# Nanobody mutants against a Lactococcus ubiquitin-like domain-containing protein

Target sequence: MFEITLVMQNDEMDIVIPKKVTFGRLRSLLRSLFLEHGNALPENILLKIQGKTVRLQDSDWLSDFGIGNGEKIEIVIGEGGES

Starting nanobody, numbered sequentially along its chain: EVQLLESGGGEVQPGGSLRLSCAASGFFFSFADMSWYRQAPGKQREWVSTIKSGGSTEYAESVKGRFTISRDNAKNTLYLQMSSLRAEDTAVYYCAAKQIPRLVGDVTIPPSPMYWGQGTLVTVKP

Predicted complex (target, then binder):
Amino acid sequence: MFEITLVMQNDEMDIVIPKKVTFGRLRSLLRSLFLEHGNALPENILLKIQGKTVRLQDSDWLSDFGIGNGEKIEIVIGEGGES
Amino acid sequence: EVQLLESGGGEVQPGGSLRLSCAASGFFFSFADMSWYRQAPGKQREWVSTIKSGGSTEYAESVKGRFTISRDNAKNTLYLQMSSLRAEDTAVYYCAAKQIPRLVGDVTIPPSPMYWGQGTLVTVKP
């Protein structure tokens, strides 16, 4: 299990996630977590690792990108990105 | 960084009313259980009331029927409406926040330490 800090804007929360989780699975779990607390996140949220410029695909395993304990993972809503 | 800033304290006559507020930032407010505690001079801090993230409320027996806890998740603000105040309600009132442990699929929200505000003084005049 990895302990990470979830960030959205300036708000933070510590969470514990499995060592073996894909980006797509984590995104789905986070959407379920927020919905349970009355916050419906869009399907297309982005997850950014603070301090890194890694772009993750849904099938990517977080552990394969050196993501582990102590990482800050930012939820970004809407489009910051690009298409 | 977590910040909890209380306001609304002051002096009031017995039988009077006050509304305390606590402005919160730095954590996901809707995920937290929010509480009020109080500490009278020379005494230990005591629990007053809790409103859980789901909205359910609990009260210490000494304040039931006189105090109402509420929260506004859109404003990240906790409230305590106090009425029928008595001399024994004189204390510094503290806002407190705690992340509840949860399991959602394979994700766990661990327990957090209790976060505390600096307090607001309520004085009920004799």
């Amino acid at each position: 299990m990895f302990e990470i800090t979830l960030v959205m804007q300036n708000d933070e929360m510590d969470i514990v996630i499995p060592k073996k989780v894909t980006f797509g699975r984590l995104r789905s779990l986070l959407r379920s977590l927020f919905l349970e607390h009355g916050n419906a996140l869009p399907e297309n949220i982005l997850l950014k690792i603070q301090g890194k410029t890694v772009r993750l695909q849904d099938s990517d395993w977080l552990s394969d990108f050196g993501i582990g304990n102590g990482e800050k993972i930012e939820i970004v809503i809407g489009e910051g990105g690009e298409s | 960084e977590v910040q909890l800033l209380e306001s609304g304290g002051g002096e009031v006559q017995p039988g009077g009313s006050l509304r305390l507020s606590c402005a919160a930032s730095g954590f996901f407010f809707s995920f937290a259980d929010m509480s009020w505690y109080r500490q009278a001079p020379g005494k230990q801090r005591e629990w007053v009331s809790t409103i859980k993230s789901g909205g359910s409320t609990e009260y210490a027996e000494s304040v039931k029927g006189r105090f109402t806890i509420s929260r506004d998740n859109a404003k990240n603000t906790l409230y305590l409406q106090m009425s029928s105040l008595r001399a024994e309600d004189t204390a510094v009132y503290y806002c407190a926040a705690k992340q509840i442990p949860r399991l959602v699929g394979d994700v766990t929200i661990p327990p957090s330490p209790m976060y505390w505000g600096q307090g607001t003084l309520v004085t009920v005049k004799p």

All structures and outcomes below are computed predictions, plausible but not confirmed by measurement.

## 1. Positions 26 and 30

What happens on mutating glycine 26 to phenylalanine and serine 30 to glutamine in the binder's CDR1 loop?

Prediction: The mutant ranks lower than the start, which remains the current lead. Gly26 made backbone hydrogen bonds to target Asp11 and Glu12, and Ser30 hydrogen-bonded to target Asn39. The mutant cannot be placed reliably, and neither mutation can be blamed alone.

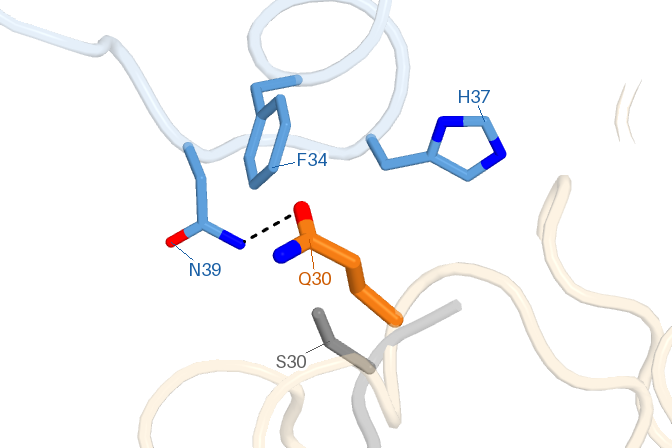
Serine 30 (gray, the old side chain) to glutamine (orange, the new), with target Phe34, His37 and Asn39 in blue. Throughout, dashed lines are the polar contacts of just the one model drawn; the text follows the consensus of the predictions, so the two can differ.

## 2. Position 106

How does aspartate 106 to tryptophan, in CDR3, fare?

Prediction: Predicted affinity falls sharply, so aspartate stays. It lay against target Pro18 and formed a salt bridge with target Arg25. Losing that charge pair while adding bulk probably explains the drop, though the mutant's position is uncertain.

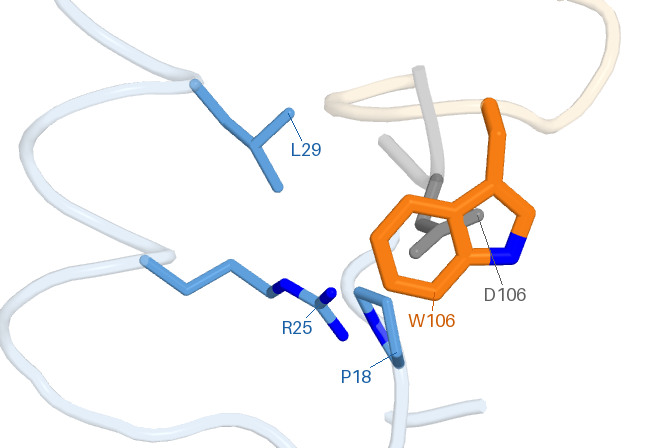
Aspartate 106 to tryptophan, with target Pro18, Arg25 and Leu29.

## 3. Positions 102 and 109

What about arginine 102 to valine with isoleucine 109 to threonine, both in CDR3?

Prediction: The pair is predicted to weaken binding and is dropped. Arg102 paired with target Glu36 and touched His37, while Ile109 rested on target Met13 and Leu33. No dependable complex emerges, but lost charge, lost hydrophobic surface or both could be responsible.

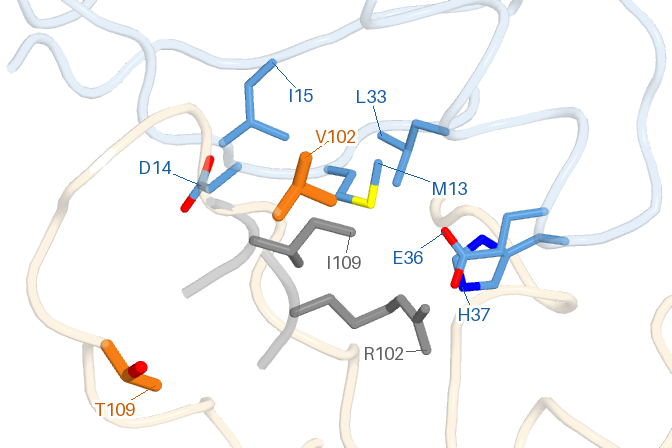
Arginine 102 to valine and isoleucine 109 to threonine, overlaid on the earlier pose, with target Met13, Leu33, Glu36 and His37.

## 4. Position 105

What does glycine 105 to arginine do in CDR3?

Prediction: Predicted affinity is about the same, and glycine stays. Where glycine only grazed target Leu29, arginine lies against target Leu29 and Ser32 and hydrogen-bonds to the latter. Binder Val104 also reaches target Glu36. Extra contacts do not automatically improve a design.

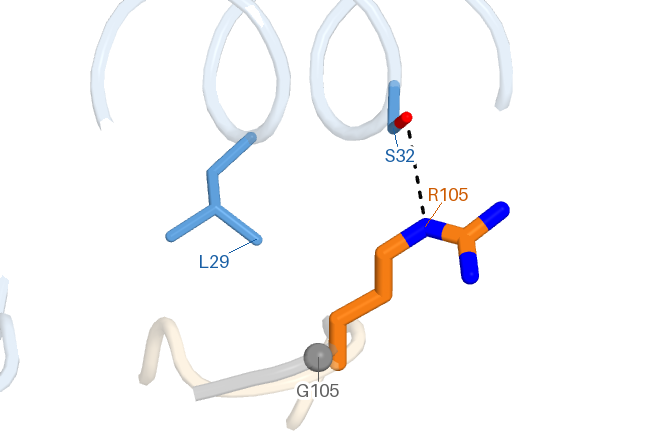
Glycine 105 to arginine, with target Leu29 and Ser32.

## 5. Position 31

How does phenylalanine 31 to tyrosine, in CDR1, compare?

Prediction: The modelled interaction gets weaker, so the current lead stands. Phe31 sat among target Met13, Leu33, Phe34 and His37. This largely nonpolar site may accommodate an added hydroxyl poorly, although there is no trustworthy mutant structure to check.

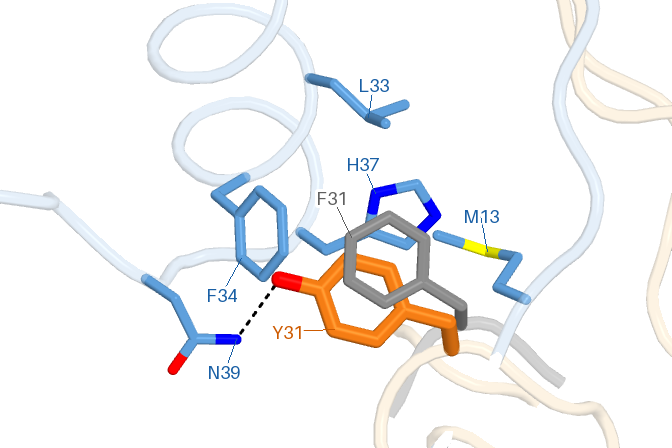
Phenylalanine 31 to tyrosine, with target Met13, Leu33, Phe34 and His37.

## 6. Position 28

What follows from phenylalanine 28 to arginine in CDR1?

Prediction: The mutant ranks far lower and is discarded. Phe28 spanned target Leu6, Met8, Asp11, Glu12, Met13 and Phe34. Arginine's placement is unresolved, but a flexible, charged chain probably cannot replace a ring on this hydrophobic patch, even with acidic residues nearby.

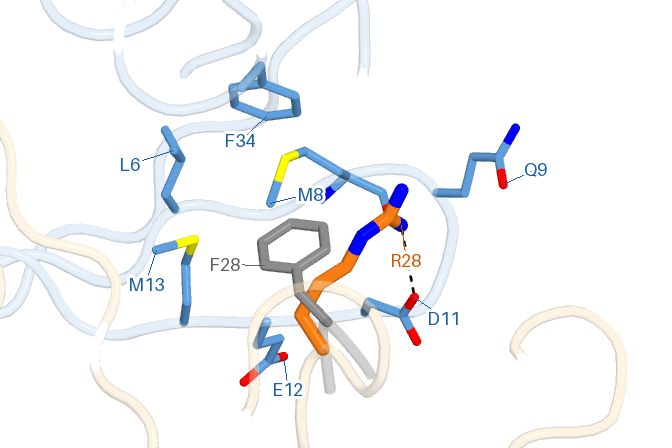
Phenylalanine 28 to arginine, with target Leu6, Met8, Asp11, Glu12, Met13 and Phe34.

## 7. Position 102

What is the effect of arginine 102 to lysine?

Prediction: The ranking hardly moves, and arginine is retained. Lysine reproduces both the salt bridge to target Glu36 and the contact with target His37, suggesting that either long, positive side chain serves here.

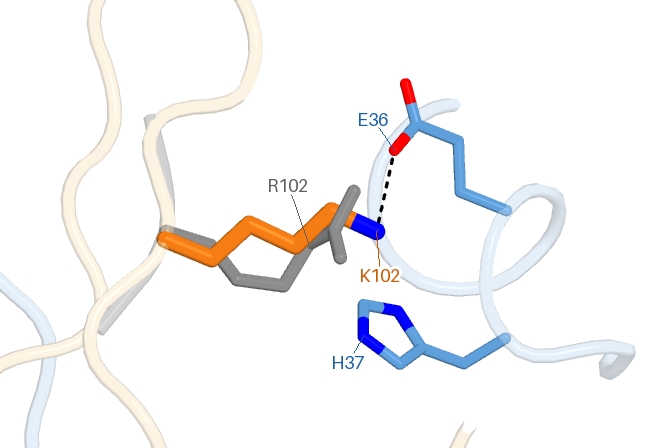
Arginine 102 to lysine, with target Glu36 and His37.

## 8. Positions 31 and 110

How does phenylalanine 31 to proline fare alongside proline 110 to serine in CDR3?

Prediction: Predicted affinity is lower, and neither mutation is kept. The mutant gives up the aromatic ring at 31 and the proline that touched target Asp14 and Ile15. Either loss might matter, as might altered loop shapes, but the model settles on no clear arrangement.

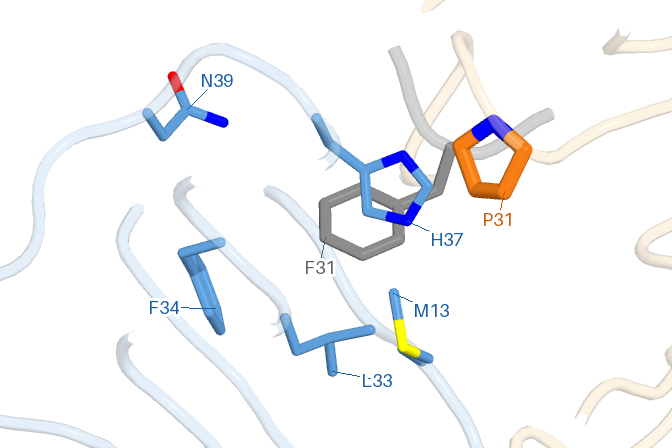
Phenylalanine 31 to proline, with target Met13, Leu33, Phe34 and His37.

## 9. Positions 104 and 110

What comes of valine 104 to histidine with proline 110 to lysine, both in CDR3?

Prediction: Predicted affinity rises, and this mutant becomes the current lead. Val104 touched only target Leu33, whereas histidine contacts target Ser32, Leu33 and Glu36, hydrogen-bonding to Ser32, Glu36 and the Leu33 backbone.

Lys110 keeps proline's contacts, reaches target Val16 and forms a salt bridge with target Glu3. It also has the backbone NH that proline lacks, and makes a main-chain hydrogen bond with target Asp14. Binder Val107 loses touch with target Ile17. Either mutation, or both, could account for the gain.

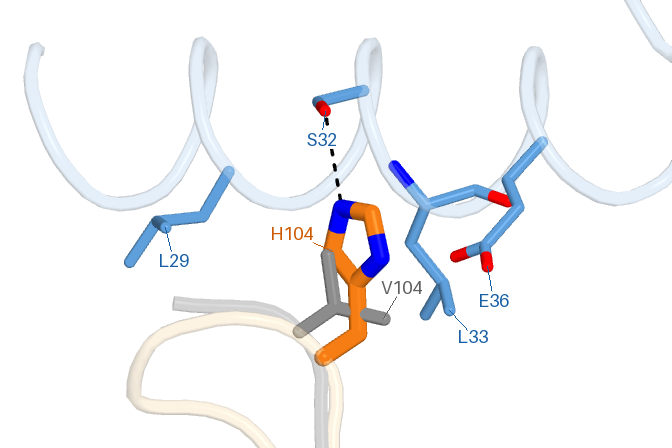
Valine 104 to histidine, with target Leu29, Ser32, Leu33 and Glu36.

## 10. Position 104

What does histidine 104 to phenylalanine change?

Prediction: The modelled interaction is about as strong, so histidine stays. Phenylalanine covers the same target residues, Ser32, Leu33 and Glu36, without hydrogen bonds. A ring lying along this helix may therefore matter more than its polar atoms.

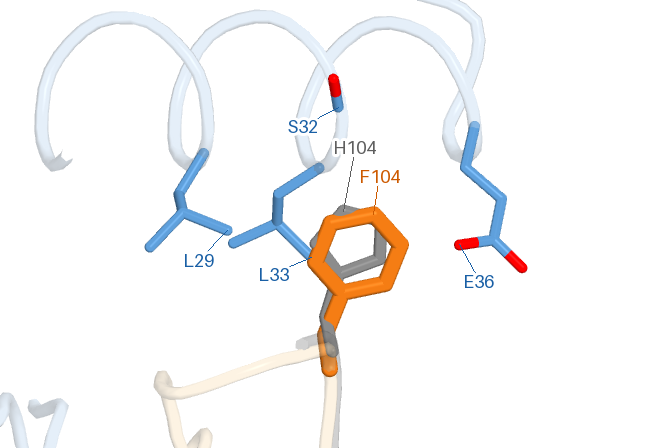
Histidine 104 to phenylalanine, with target Leu29, Ser32, Leu33 and Glu36.

## 11. Position 27

Where does phenylalanine 27 to glutamate, in CDR1, rank?

Prediction: It ranks lower and is set aside. Phenylalanine merely brushed target Asp11 and Glu12. Glutamate contacts target Met8 and Gln9, and backbone hydrogen bonding to Asp11 shifts from binder Gly26 to positions 27 and 28. These contacts do not explain the decline, though a negative charge near an acidic stretch might.

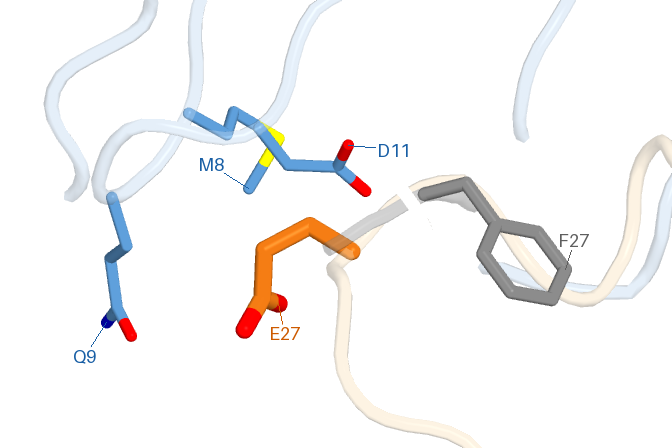
Phenylalanine 27 to glutamate, with the old binder overlaid on the new pose beside target Met8, Gln9 and Asp11.

## 12. Position 107

How does valine 107 to isoleucine, in CDR3, turn out?

Prediction: It is predicted to strengthen binding and joins the current lead. Isoleucine keeps valine's contacts with target Ile15 and Leu29 and adds Leu30. Its extra carbon probably fills the hydrophobic space between the target's strand and helix more fully.

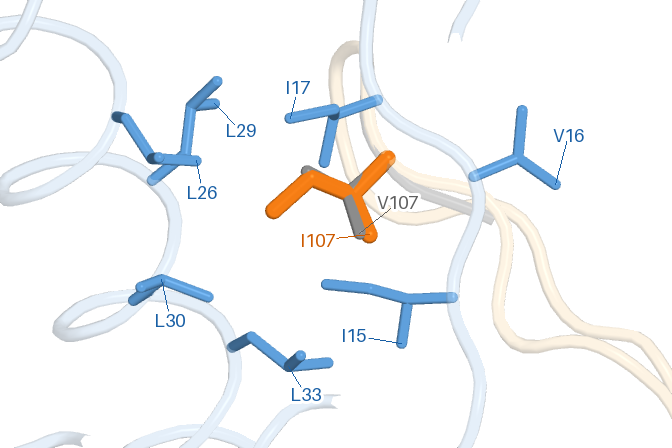
Valine 107 to isoleucine, with target Ile15, Leu29, Leu30 and Leu33.

## 13. Positions 28 and 31

What if phenylalanine 28 to alanine is combined with phenylalanine 31 to methionine?

Prediction: Predicted affinity is much lower, so both phenylalanines stay. Ala28 retains only a faint contact with target Met13. Met31 still meets target Met13, Leu33 and His37 but misses Phe34. Contacts also shift elsewhere, with binder Ile107 trading target Ile15 and Leu29 for Ile17. Lost aromatic packing is the likely cause, though each mutation's share is unknown.

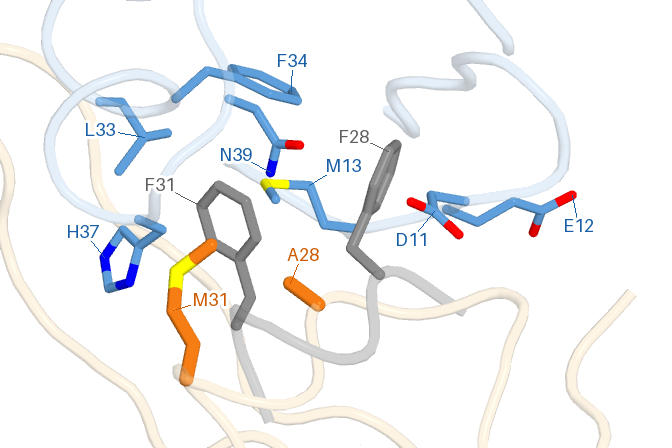
Phenylalanine 28 to alanine and phenylalanine 31 to methionine, with target Met13, Leu33, Phe34 and His37.

## 14. Position 31

What results from phenylalanine 31 to tryptophan?

Prediction: Predicted affinity falls, leaving the current lead unchanged. Tryptophan keeps phenylalanine's contacts and hydrogen-bonds to target Asn39. However, binder Ser30 loses its own bond to Asn39, and binder Gln99 leaves target Met13. The larger ring seems to fit at its neighbours' expense.

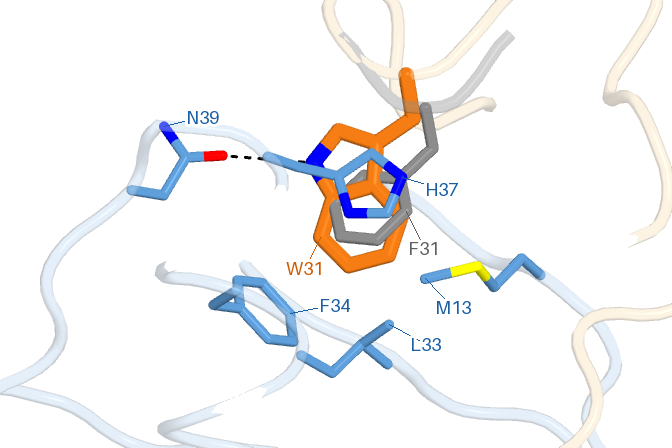
Phenylalanine 31 to tryptophan, with target Met13, Leu33, Phe34, His37 and Asn39.

## 15. Position 26

How does glycine 26 to tyrosine compare?

Prediction: The mutant ranks higher and becomes the current lead. Glycine had only glancing contacts with target Asn10, Asp11 and Glu12, and tyrosine just skims Asp11. The benefit may be indirect: binder Phe27 now settles against target Met8, Gln9 and Asp11, although binder Lys110 loses contact with target Ile15.

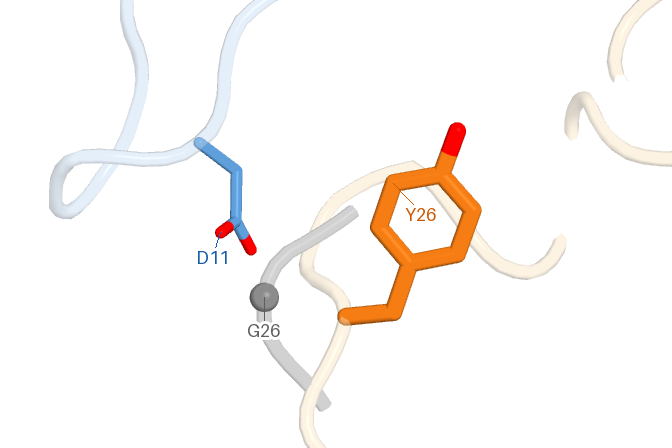
Glycine 26 to tyrosine, with the old binder overlaid on the new pose beside target Asp11.

## 16. Positions 28 and 107

What about phenylalanine 28 to alanine with isoleucine 107 to alanine?

Prediction: The modelled interaction gets much weaker, and neither mutation is carried forward. Phe28 covered the patch around target Met8, Met13 and Phe34, while Ile107 lay on target Ile15, Leu29 and Leu33 in the current lead. The mutant has no reliable placement, but methyl groups presumably cannot replace that much hydrophobic surface.

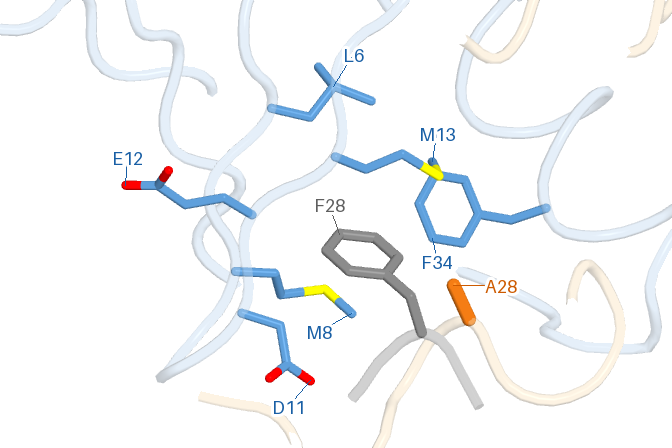
Phenylalanine 28 to alanine, with target Met8, Asp11, Glu12, Met13 and Phe34.

## 17. Position 107

What does isoleucine 107 to phenylalanine do?

Prediction: It is predicted to weaken binding, so isoleucine stays. The ring keeps target Ile15 and Leu29 and exchanges Leu33 for Ile17 and Leu30. Nearby, target Glu36 gains a salt bridge with binder Arg102 but loses packing with binder His104. The contacts give no clear reason, but the site may prefer a branched chain to a bulky, flat ring.

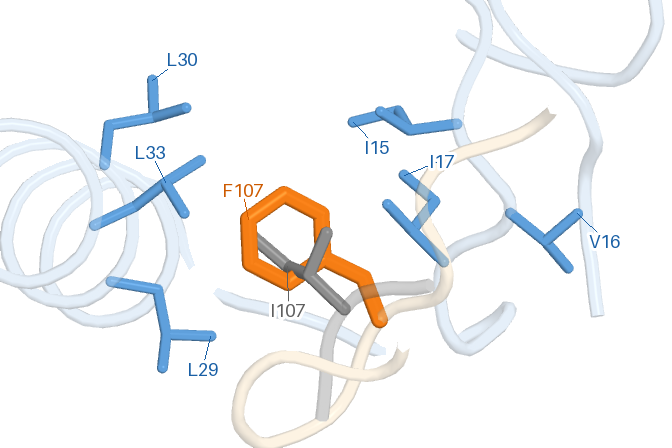
Isoleucine 107 to phenylalanine, with target Ile15, Ile17, Leu29, Leu30 and Leu33.

## 18. Positions 108 and 110

How does threonine 108 to alanine fare with lysine 110 to proline in CDR3?

Prediction: The mutant ranks far lower and is dropped. Ala108 keeps the backbone hydrogen bond to target Val16 but loses threonine's packing there. Pro110 touches target Asp14, Ile15 and Val16, yet forfeits the Glu3 salt bridge and the Asp14 backbone bond. Binder Ile109 and Ile107 also lose target Met13 and Ile15, respectively. A looser hold on this strand is plausible, though the mutations' effects cannot be separated.

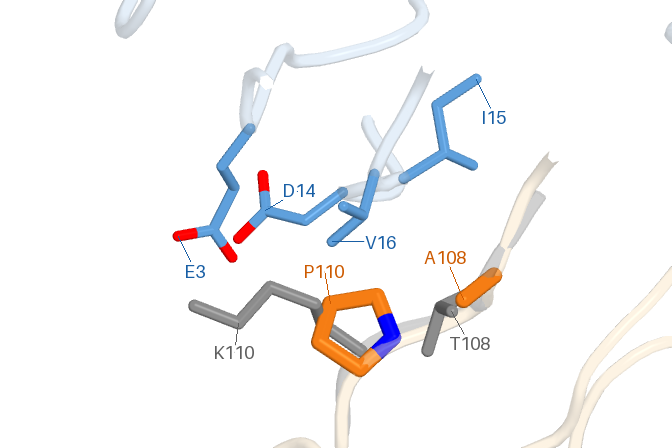
Threonine 108 to alanine and lysine 110 to proline, with target Glu3, Asp14, Ile15 and Val16.

## 19. Position 100

What is the effect of isoleucine 100 to threonine in CDR3?

Prediction: Predicted affinity is essentially unchanged, and the current lead stands. Neither side chain touches the target consistently, which probably explains the tolerance.

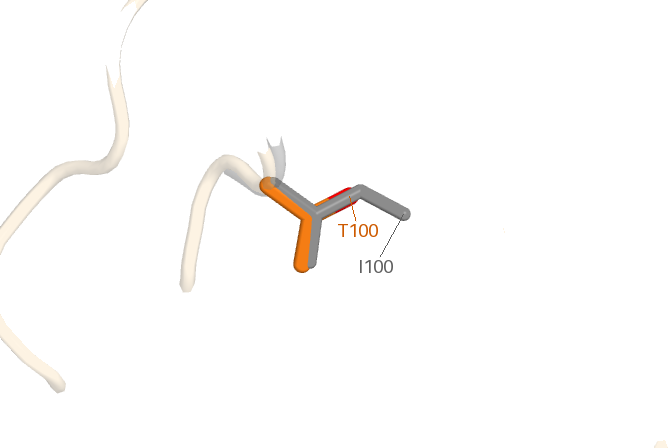
Isoleucine 100 to threonine, with no target residue near enough to draw.

## What this target wants from a binder

The best design overall carries glycine 26 to tyrosine, valine 104 to histidine, valine 107 to isoleucine and proline 110 to lysine. It ranks far higher than the start, and its interface is predicted with moderate confidence.

Final sequence: EVQLLESGGGEVQPGGSLRLSCAASYFFFSFADMSWYRQAPGKQREWVSTIKSGGSTEYAESVKGRFTISRDNAKNTLYLQMSSLRAEDTAVYYCAAKQIPRLHGDITIKPSPMYWGQGTLVTVKP

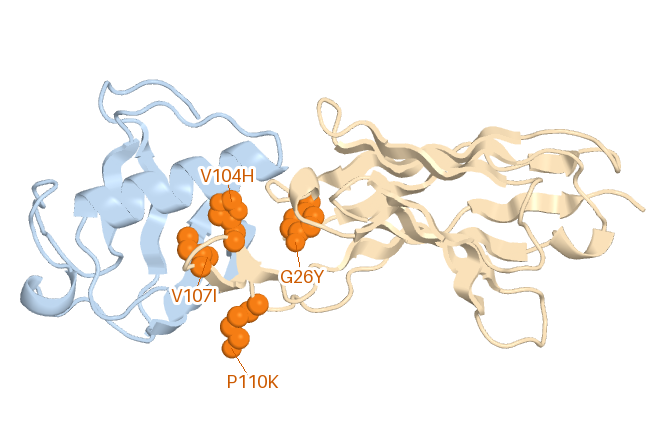
The whole final complex, with the target pale blue, the binder pale orange and side chains that differ from the start as orange spheres.

In CDR1, the predictions favor phenylalanines at binder positions 28 and 31, covering the hydrophobic surface around target Met13 and Phe34. They also favor tyrosine over glycine at 26, perhaps because it helps seat binder Phe27.

In CDR3, they favor aspartate at 106 opposite target Arg25, and isoleucine at 107 between strand and helix. Binder Thr108 and Lys110 pair with the target's strand backbone, with Lys110 also reaching target Glu3, while binder Ile109 covers target Met13 and Leu33. Support for these three comes only from paired mutations. Histidine and phenylalanine serve about equally at 104, as do arginine and lysine at 102.

The predictions disfavor arginine at 28, glutamate at 27, tyrosine or tryptophan at 31, tryptophan at 106 and phenylalanine at 107. They also disfavor the combinations that trim hydrophobic anchors or remove backbone pairing. Matching each site's size and chemistry appears to count for more than simply adding contacts.